An antibody Fv against a Limnohabitans cystatin domain protein

The target, a cystatin domain protein from an unclassified Limnohabitans: MGGAWAPADAFSPEVQEAARFAVQTFAVQNKARVLYKDVTQARQQVVAGLNFELQLQVTLDGTSRSVSATVWRQPDGSYRLRAWEWLD

The starting heavy and light variable domains: VH: DVQLVESGGGLVQPGGSRKLSCAASGFTFSDYHMHWVRQAPEMGLEWVAYIRGPEGPAYYGDTVKGRFTISRDNPKNTLFLQMTSLRSEDTAMYYCARESADGGGIPEGFAYWGQGTSVTVSS VL: NIMLTQSPSSLAVSAGERVTMSCKSTQSVEERLFGLNILAWYQQKPGQSPKLLIYWASKRHSGVPDRFTGSGSGTDFTLTINSVQPEDLAVYYCHQDFEWFTFGGGTKLEIK

The predicted pose of the binder on its target:
């Protein structure tokens, strides 16, 4: 399905943009009160484009939660939120 | 124009119950997260309860958890606060408040408040 | 929980004077992906409901006069009224909803 997963810099512009997209997309799609707190781990995988797997700390309705989000940046530069799984 | 109108307050004895209503108009009610905020006489504002649009879940301040229930009837554009086991410290003006942004936006504070309804708990 | 401490608790000034008041949080209220501080200021005039003045620490709500400015970031925030008017008599509350929903204790502004 693509290259191996490799660590990514949580503070890189690429990871930050993917995190922004993930949080914003989830919040809009679910009408959810979700706010970003931190990226605690990031991985990326070369595919047709890039997959990002992000472990995030967020608030949901005011409470801290942990989530694993998968974001696909397609070759044309557009994004898709592929997975959002609560870890806690 | 956005309007929020609270009702159902009044005098109640300790240990009693009371259900507050907030009639909403001028916006798509189900798109918005809603709050109750109270203010005891001569005191500051205290957040009481929150319900996510359209159908929850609901969350409560520590001082009311287990005694108060927030709910909404979206077809009737109405928010409720069911209060039970009332205490003298629950005496306050109760405000219904709407978040400025609809659900899914970054919070912009509470731009819309009702006029409040007064609850007095006295023996 | 994020606690908000406002200071001073009250002050009195003459019309036309510049007023500053402080709100300090025990933890950062900054949403760092968008760079927004989830901190609001409200005005409550005697006998009235609170009115939103400022959100995101510094953005004026629609219809709020230019004399009201918010500033600060992270844990330290300030509301400034550049030239106080008699109708500014009120209690001013800060409020965060980054993590839970917390109001400060308020600052009462009186006009001499």
């Amino acid at each position: 399905m693509g290259g191996a997963w490799a660590p990514a810099d949580a503070f890189s512009p690429e990871v930050q943009e993917a995190a922004r997209f993930a949080v914003q997309t989830f919040a809009v799609q679910n009408k959810a009160r979700v706010l970003y707190k931190d990226v605690t781990q990031a991985r990326q995988q070369v595919v047709a484009g890039l997959n990002f797997e992000l472990q995030l700390q967020v608030t949901l309705d005011g409470t801290s939660r942990s989530v694993s989000a998968t974001v696909w940046r397609q070759p044309d530069g557009s994004y898709r939120l592929r997975a959002w799984e609560w870890l806690d | 124009d956005v309007q929020l109108v609270e009702s159902g307050g009044g005098l109640v004895q300790p240990g009693g119950s009371r259900k507050l209503s907030c009639a909403a108009s001028g916006f798509t009610f189900s798109d918005y997260h809603m709050h109750w905020v109270r203010q005891a006489p001569e005191m500051g504002l205290e957040w009481v309860a929150y319900i996510r649009g359209p159908e929850g879940p609901a969350y409560y301040g520590d001082t009311v958890k287990g005694r108060f229930t927030i709910s909404r009837d979206n077809p009737k554009n109405t928010l409720f606060l069911q209060m039970t086991s009332l205490r003298s410290e629950d005496t306050a003006m109760y405000y219904c408040a709407r978040e400025s942004a609809d659900g899914g936006g970054i919070p912009e504070g509470f731009a819309y408040w009702g006029q409040g309804t007064s609850v007095t708990v006295s023996s | 929980n994020i606690m908000l401490t406002q200071s001073p608790s009250s002050l009195a000034v003459s019309a036309g004077e510049r007023v500053t008041m402080s709100c300090k949080s025990t933890q950062s209220v900054e949403e760092r992906l968008f760079g927004l501080n989830i901190l609001a200021w409200y005005q409550q005039k005697p006998g009235q409901s609170p009115k939103l003045l400022i959100y995101w620490a510094s953005k004026r709500h629609s219809g709020v006069p230019d004399r009201f400015t918010g500033s600060g970031s992270g844990t330290d925030f300030t509301l400034t009224i550049n030239s106080v008017q008699p109708e500014d008599l009120a209690v001013y509350y800060c409020h965060q909803d980054f993590e839970w929903f917390t109001f400060g204790g308020g600052t009462k502004l009186e006009i001499k």

The site ran from a helix, Gln16 to Asn30, through a loop carrying Lys31 and Arg33, into a strand bearing Leu35 to Lys37, and took in a neighbouring turn around Asp61. Binder residues are prefixed H: or L: and numbered sequentially along each chain; unprefixed residues are the target's. All structures and outcomes here were computed, and no affinity was measured.

The first variant, with tyrosine in place of H:Arg52 in CDR-H2, was set against the starting design, and its predicted binding was inferior. The arginine had formed a salt bridge with Asp61. Tyrosine hydrogen-bonded to Asp61 and the Arg33 backbone and lay against Ala32, but these neutral contacts apparently could not replace the charge pair.

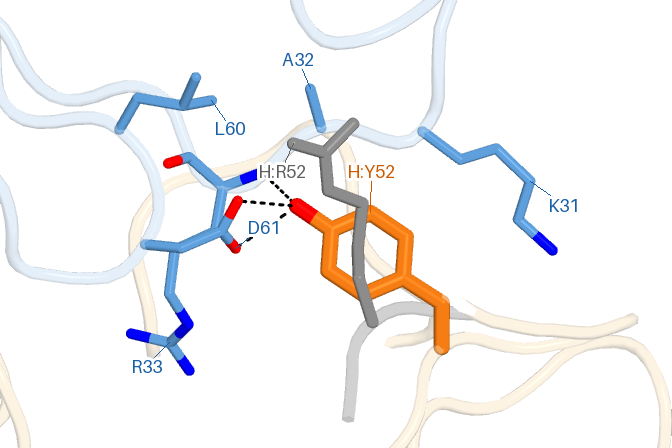
Tyrosine (orange) in place of H:Arg52 (gray), with target residues Lys31, Ala32, Arg33, Leu60 and Asp61 in blue. Each close-up shows one of several predicted models, with close polar atoms joined by dashes; the text counts only contacts that most of the models share.

With lysine in place of L:Arg32 in CDR-L1, the predicted affinity was about the same. Arginine had reached the Lys37 backbone and paired with Asp38, whereas lysine only grazed Tyr36. That salt bridge therefore seemed dispensable, and the starting design remained the running best.

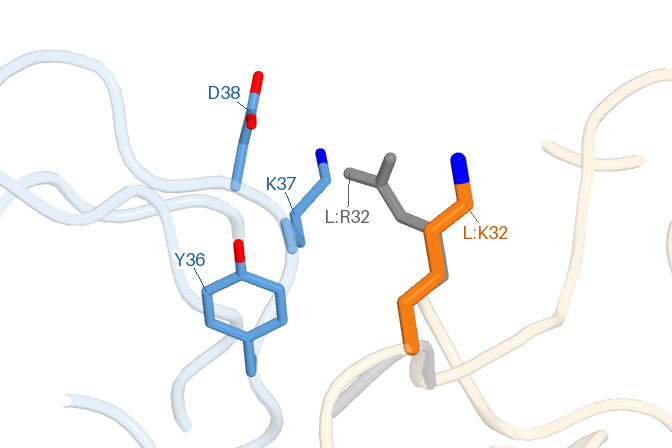
Lysine in place of L:Arg32, with Tyr36, Lys37 and Asp38.

When alanine stood in place of H:Pro57 in CDR-H2, the modelled hold on the target stayed much as it was. Both residues merely brushed Asp61, and a new contact between H:Pro54 and Lys31 brought no evident benefit. The proline was retained.

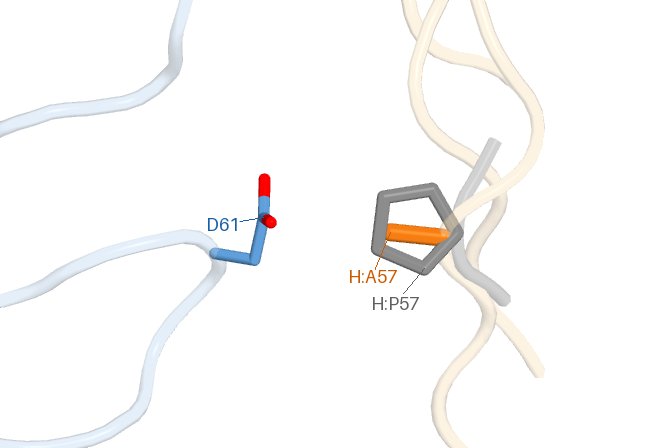
Alanine in place of H:Pro57, with Asp61.

A variant with tryptophan in place of H:Arg52 was predicted to bind far more weakly than the running best. The indole met Lys31 and Ala32 and hydrogen-bonded to Asp61, but the salt bridge was gone, and H:His33 and H:Tyr50 lost their packing against Arg33. Both aromatics had thus removed the charge, and the larger one probably disturbed its neighbours more.

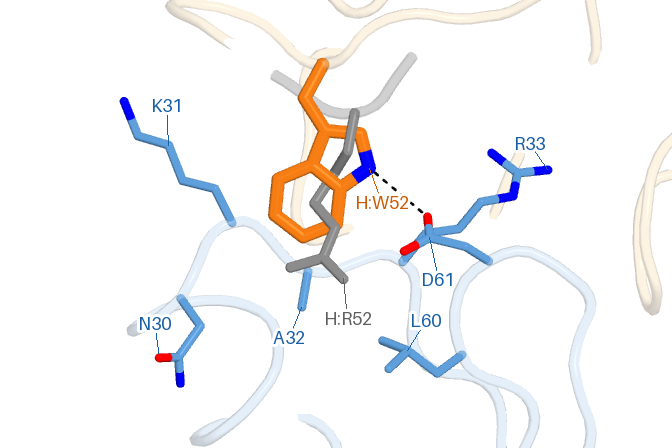
Tryptophan in place of H:Arg52, with Asn30 to Arg33, Leu60 and Asp61.

After isoleucine was put in place of H:Gly104 in CDR-H3, the computed affinity was essentially unchanged. Glycine had skimmed Ala27, Val28, Lys31 and Ala32. Isoleucine made a hydrophobic contact with Val28, while H:Tyr59 lost its hydrogen bond to Asp61, and the change was not kept.

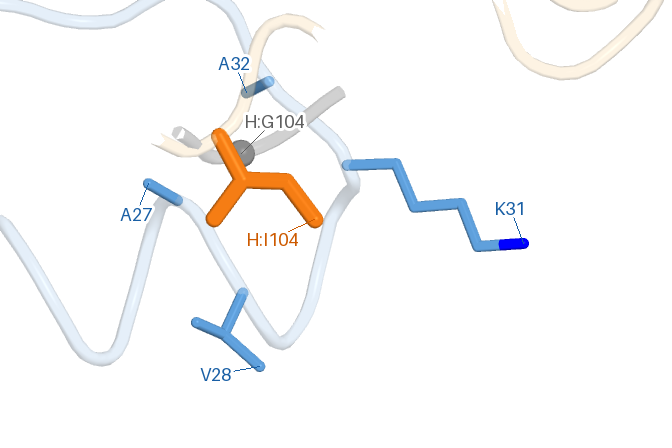
Isoleucine in place of H:Gly104, with Ala27, Val28, Lys31 and Ala32.

With serine in place of L:Glu99 in CDR-L3, the predicted hold loosened. Glutamate had paired with Lys37, rested against Thr59 and hydrogen-bonded to Ser64. Serine bonded only to the Gly62 backbone, presumably being too short, and lacking the charge, to engage the lysine.

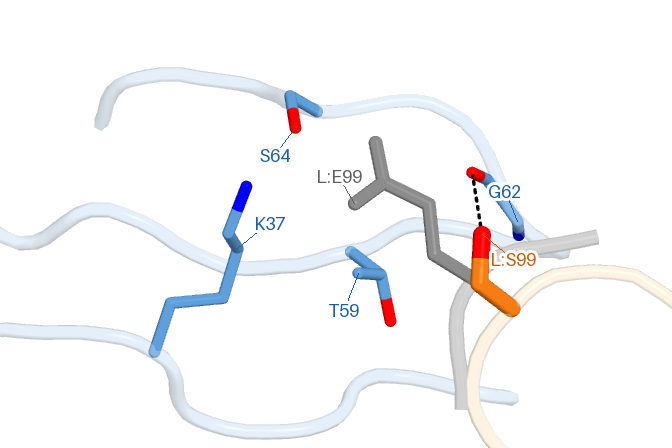
Serine in place of L:Glu99, with Lys37, Thr59, Gly62 and Ser64.

The variant with phenylalanine in place of L:Arg32 fell below the running best in predicted binding. The new residue lay against Tyr36 and Lys37 and made a main-chain hydrogen bond with Tyr36. Since lysine had given up the Asp38 salt bridge harmlessly, the likelier cost was next door, where L:Leu33 shifted toward Gln24 and lost Gln16, Ala19 and its backbone bond to Arg20.

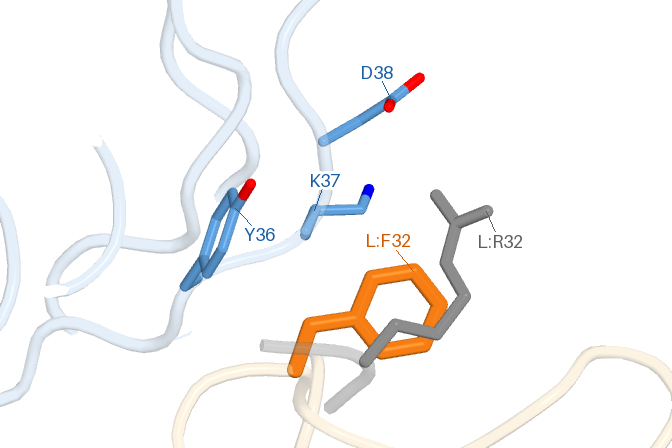
Phenylalanine in place of L:Arg32, with Tyr36, Lys37 and Asp38.

Tyrosine in place of H:Gly104 left the expected affinity about level, and glycine stayed. The ring settled against Val28 and Lys31, while L:Asp97 lost its packing against Arg33. As with isoleucine, the position accepted bulk without rewarding it.

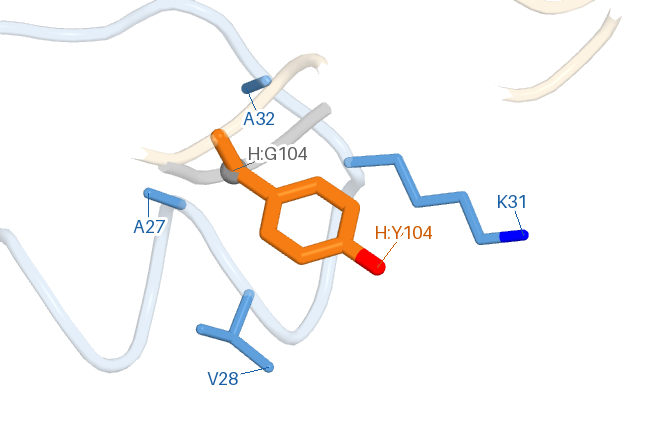
Tyrosine in place of H:Gly104, with Ala27, Val28, Lys31 and Ala32.

With glycine in place of L:Trp100 in CDR-L3, the modelled hold tightened, and this variant became the running best. The tryptophan's contact with Thr63 disappeared, but the main-chain hydrogen bond to Gly62 survived, and L:Phe101 now reached Asp61. Shedding the indole, or gaining glycine's flexibility, may have let the loop fit the target's turn more closely.

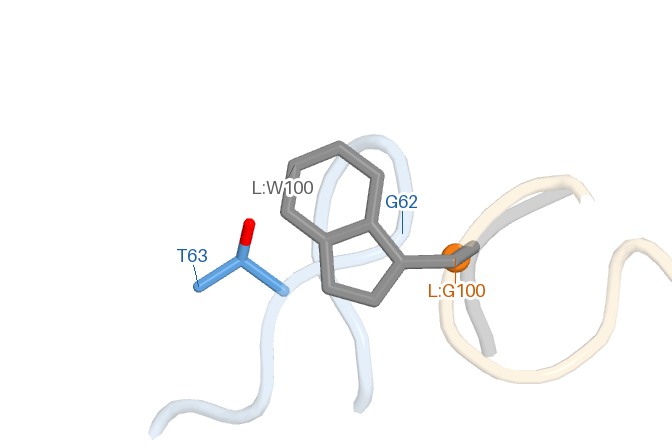
Glycine in place of L:Trp100, with Gly62 and Thr63.

A variant adding aspartate in place of H:His33 in CDR-H1 was compared with this new running best, and its computed binding was poorer. In this background the histidine had hydrogen-bonded to the Lys31 backbone. Aspartate might have suited Arg33 by charge, but it made only glancing contact, and L:Asp97 lost its packing there too.

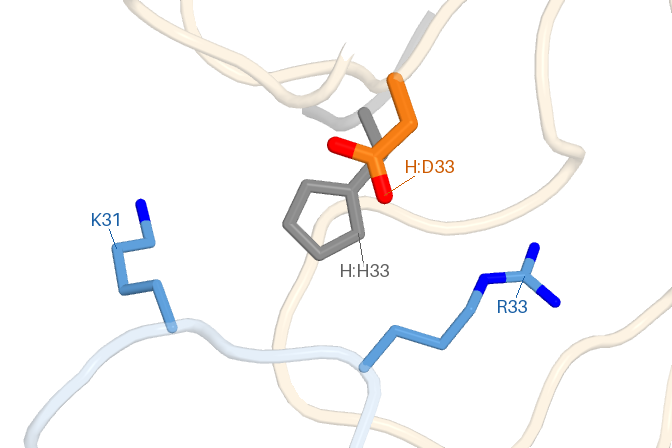
Aspartate in place of H:His33, with Lys31 and Arg33.

After lysine was put in place of H:Glu99 in CDR-H3, the predicted affinity was far lower. Glutamate had formed a salt bridge with Arg33; lysine found no stable partner on the target, and L:Phe101 came away from Asp61. The reversal probably turned attraction into repulsion at the heart of the interface.

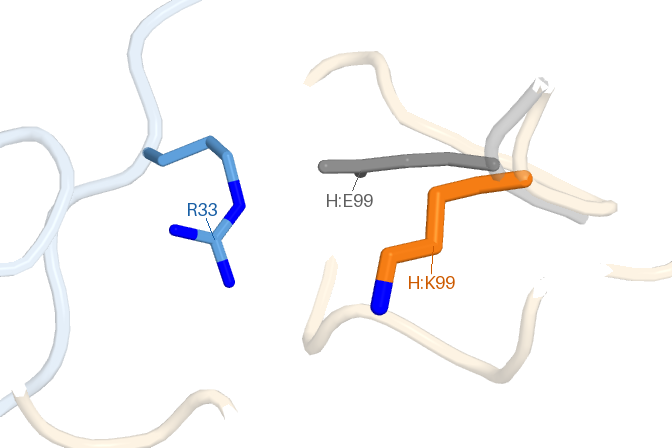
Lysine in place of H:Glu99, with Arg33.

With methionine in place of L:Ile38 in CDR-L1, the predicted grip strengthened, and the change joined L:Gly100 in the running best. Isoleucine had scarcely reached Leu35, whereas the longer, unbranched methionine nestled against it, plausibly filling a hydrophobic gap. H:Glu99 also drew against Arg33, and L:Phe101 against Gly62.

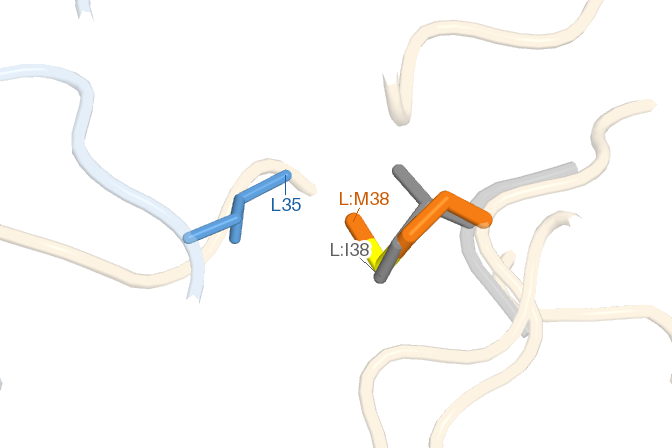
Methionine in place of L:Ile38, with Leu35.

Aspartate in place of H:His33 was then tried on this background, and its predicted binding was inferior to that of the running best. Here histidine had rested against Arg33, while aspartate made no lasting contact. The new H:Glu99 and L:Phe101 contacts also vanished, suggesting that the ring helped to seat the residues around it.

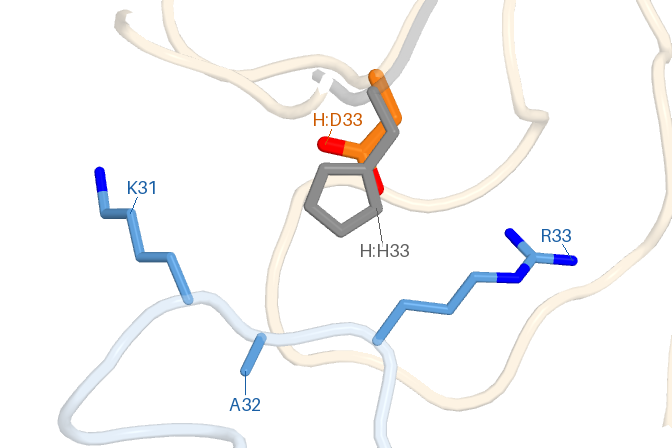
Aspartate in place of H:His33, with Lys31, Ala32 and Arg33.

With asparagine in place of H:Asp31 in CDR-H1, the computed affinity was much the same, and aspartate was retained. The salt bridge to Lys31 became a hydrogen bond, and L:Glu31 gained contact with Tyr36. A neutral polar partner appeared sufficient for this lysine.

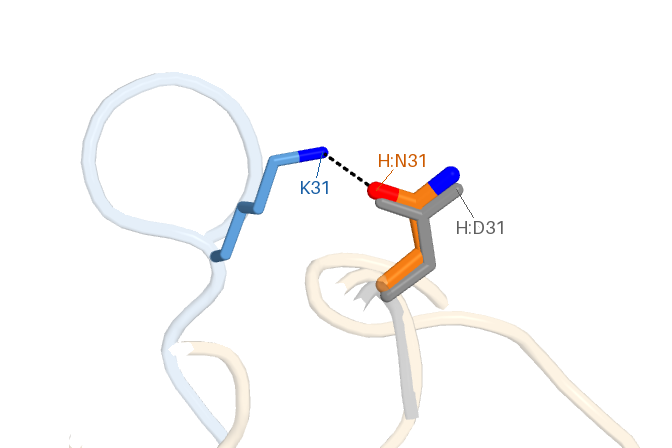
Asparagine in place of H:Asp31, with Lys31.

When glutamine stood in place of H:His33, the modelled hold slackened. Glutamine hydrogen-bonded to the Lys31 backbone but gave up histidine's contact with Arg33, and H:Tyr50 and H:Glu99 lost their packing against that arginine. Because a neutral replacement also did worse, the missing ring explained this position better than charge alone.

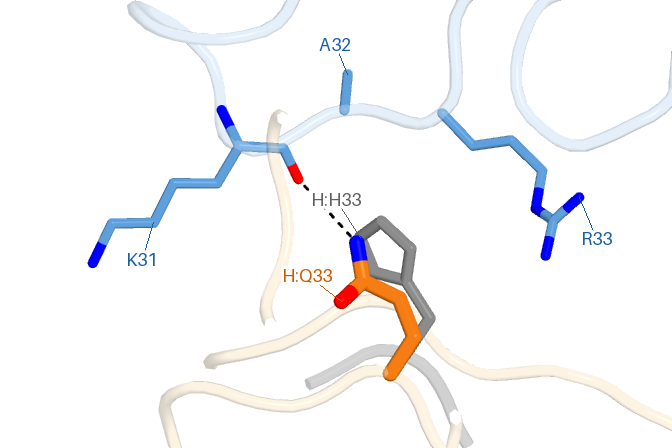
Glutamine in place of H:His33, with Lys31, Ala32 and Arg33.

The best design overall carried glycine in place of L:Trp100 and methionine in place of L:Ile38. It was predicted to bind far better than the start, with a confidently modelled interface.

Its sequences were: VH: DVQLVESGGGLVQPGGSRKLSCAASGFTFSDYHMHWVRQAPEMGLEWVAYIRGPEGPAYYGDTVKGRFTISRDNPKNTLFLQMTSLRSEDTAMYYCARESADGGGIPEGFAYWGQGTSVTVSS VL: NIMLTQSPSSLAVSAGERVTMSCKSTQSVEERLFGLNMLAWYQQKPGQSPKLLIYWASKRHSGVPDRFTGSGSGTDFTLTINSVQPEDLAVYYCHQDFEGFTFGGGTKLEIK

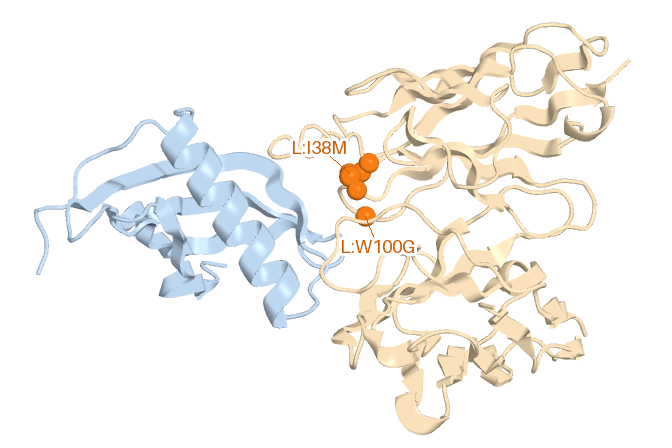
The final complex, with the target pale blue, the binder pale orange and the side chains that differ from the start as orange spheres.

The predictions favored a binder built around Arg33, with an acid at H:Glu99 and a ring at H:His33, supported by L:Asp97, H:Tyr50 and L:Phe101. They also favored a positive partner for Asp61 at H:Arg52 and a long acidic one for Lys37 at L:Glu99. Leu35 was best served by a hydrophobic side chain with reach, L:Met38, and the Gly62 turn by the bare backbone of L:Gly100. L:Leu33 and L:Phe34 covered the helix, though neither was varied. There was latitude at H:Asp31, H:Pro57 and H:Gly104, and lysine could stand in for L:Arg32. The changes to avoid, on these predictions, were a positive charge in place of H:Glu99, aromatics in place of H:Arg52 or L:Arg32, shortening L:Glu99 to serine, and trading H:His33 for a polar side chain without a ring.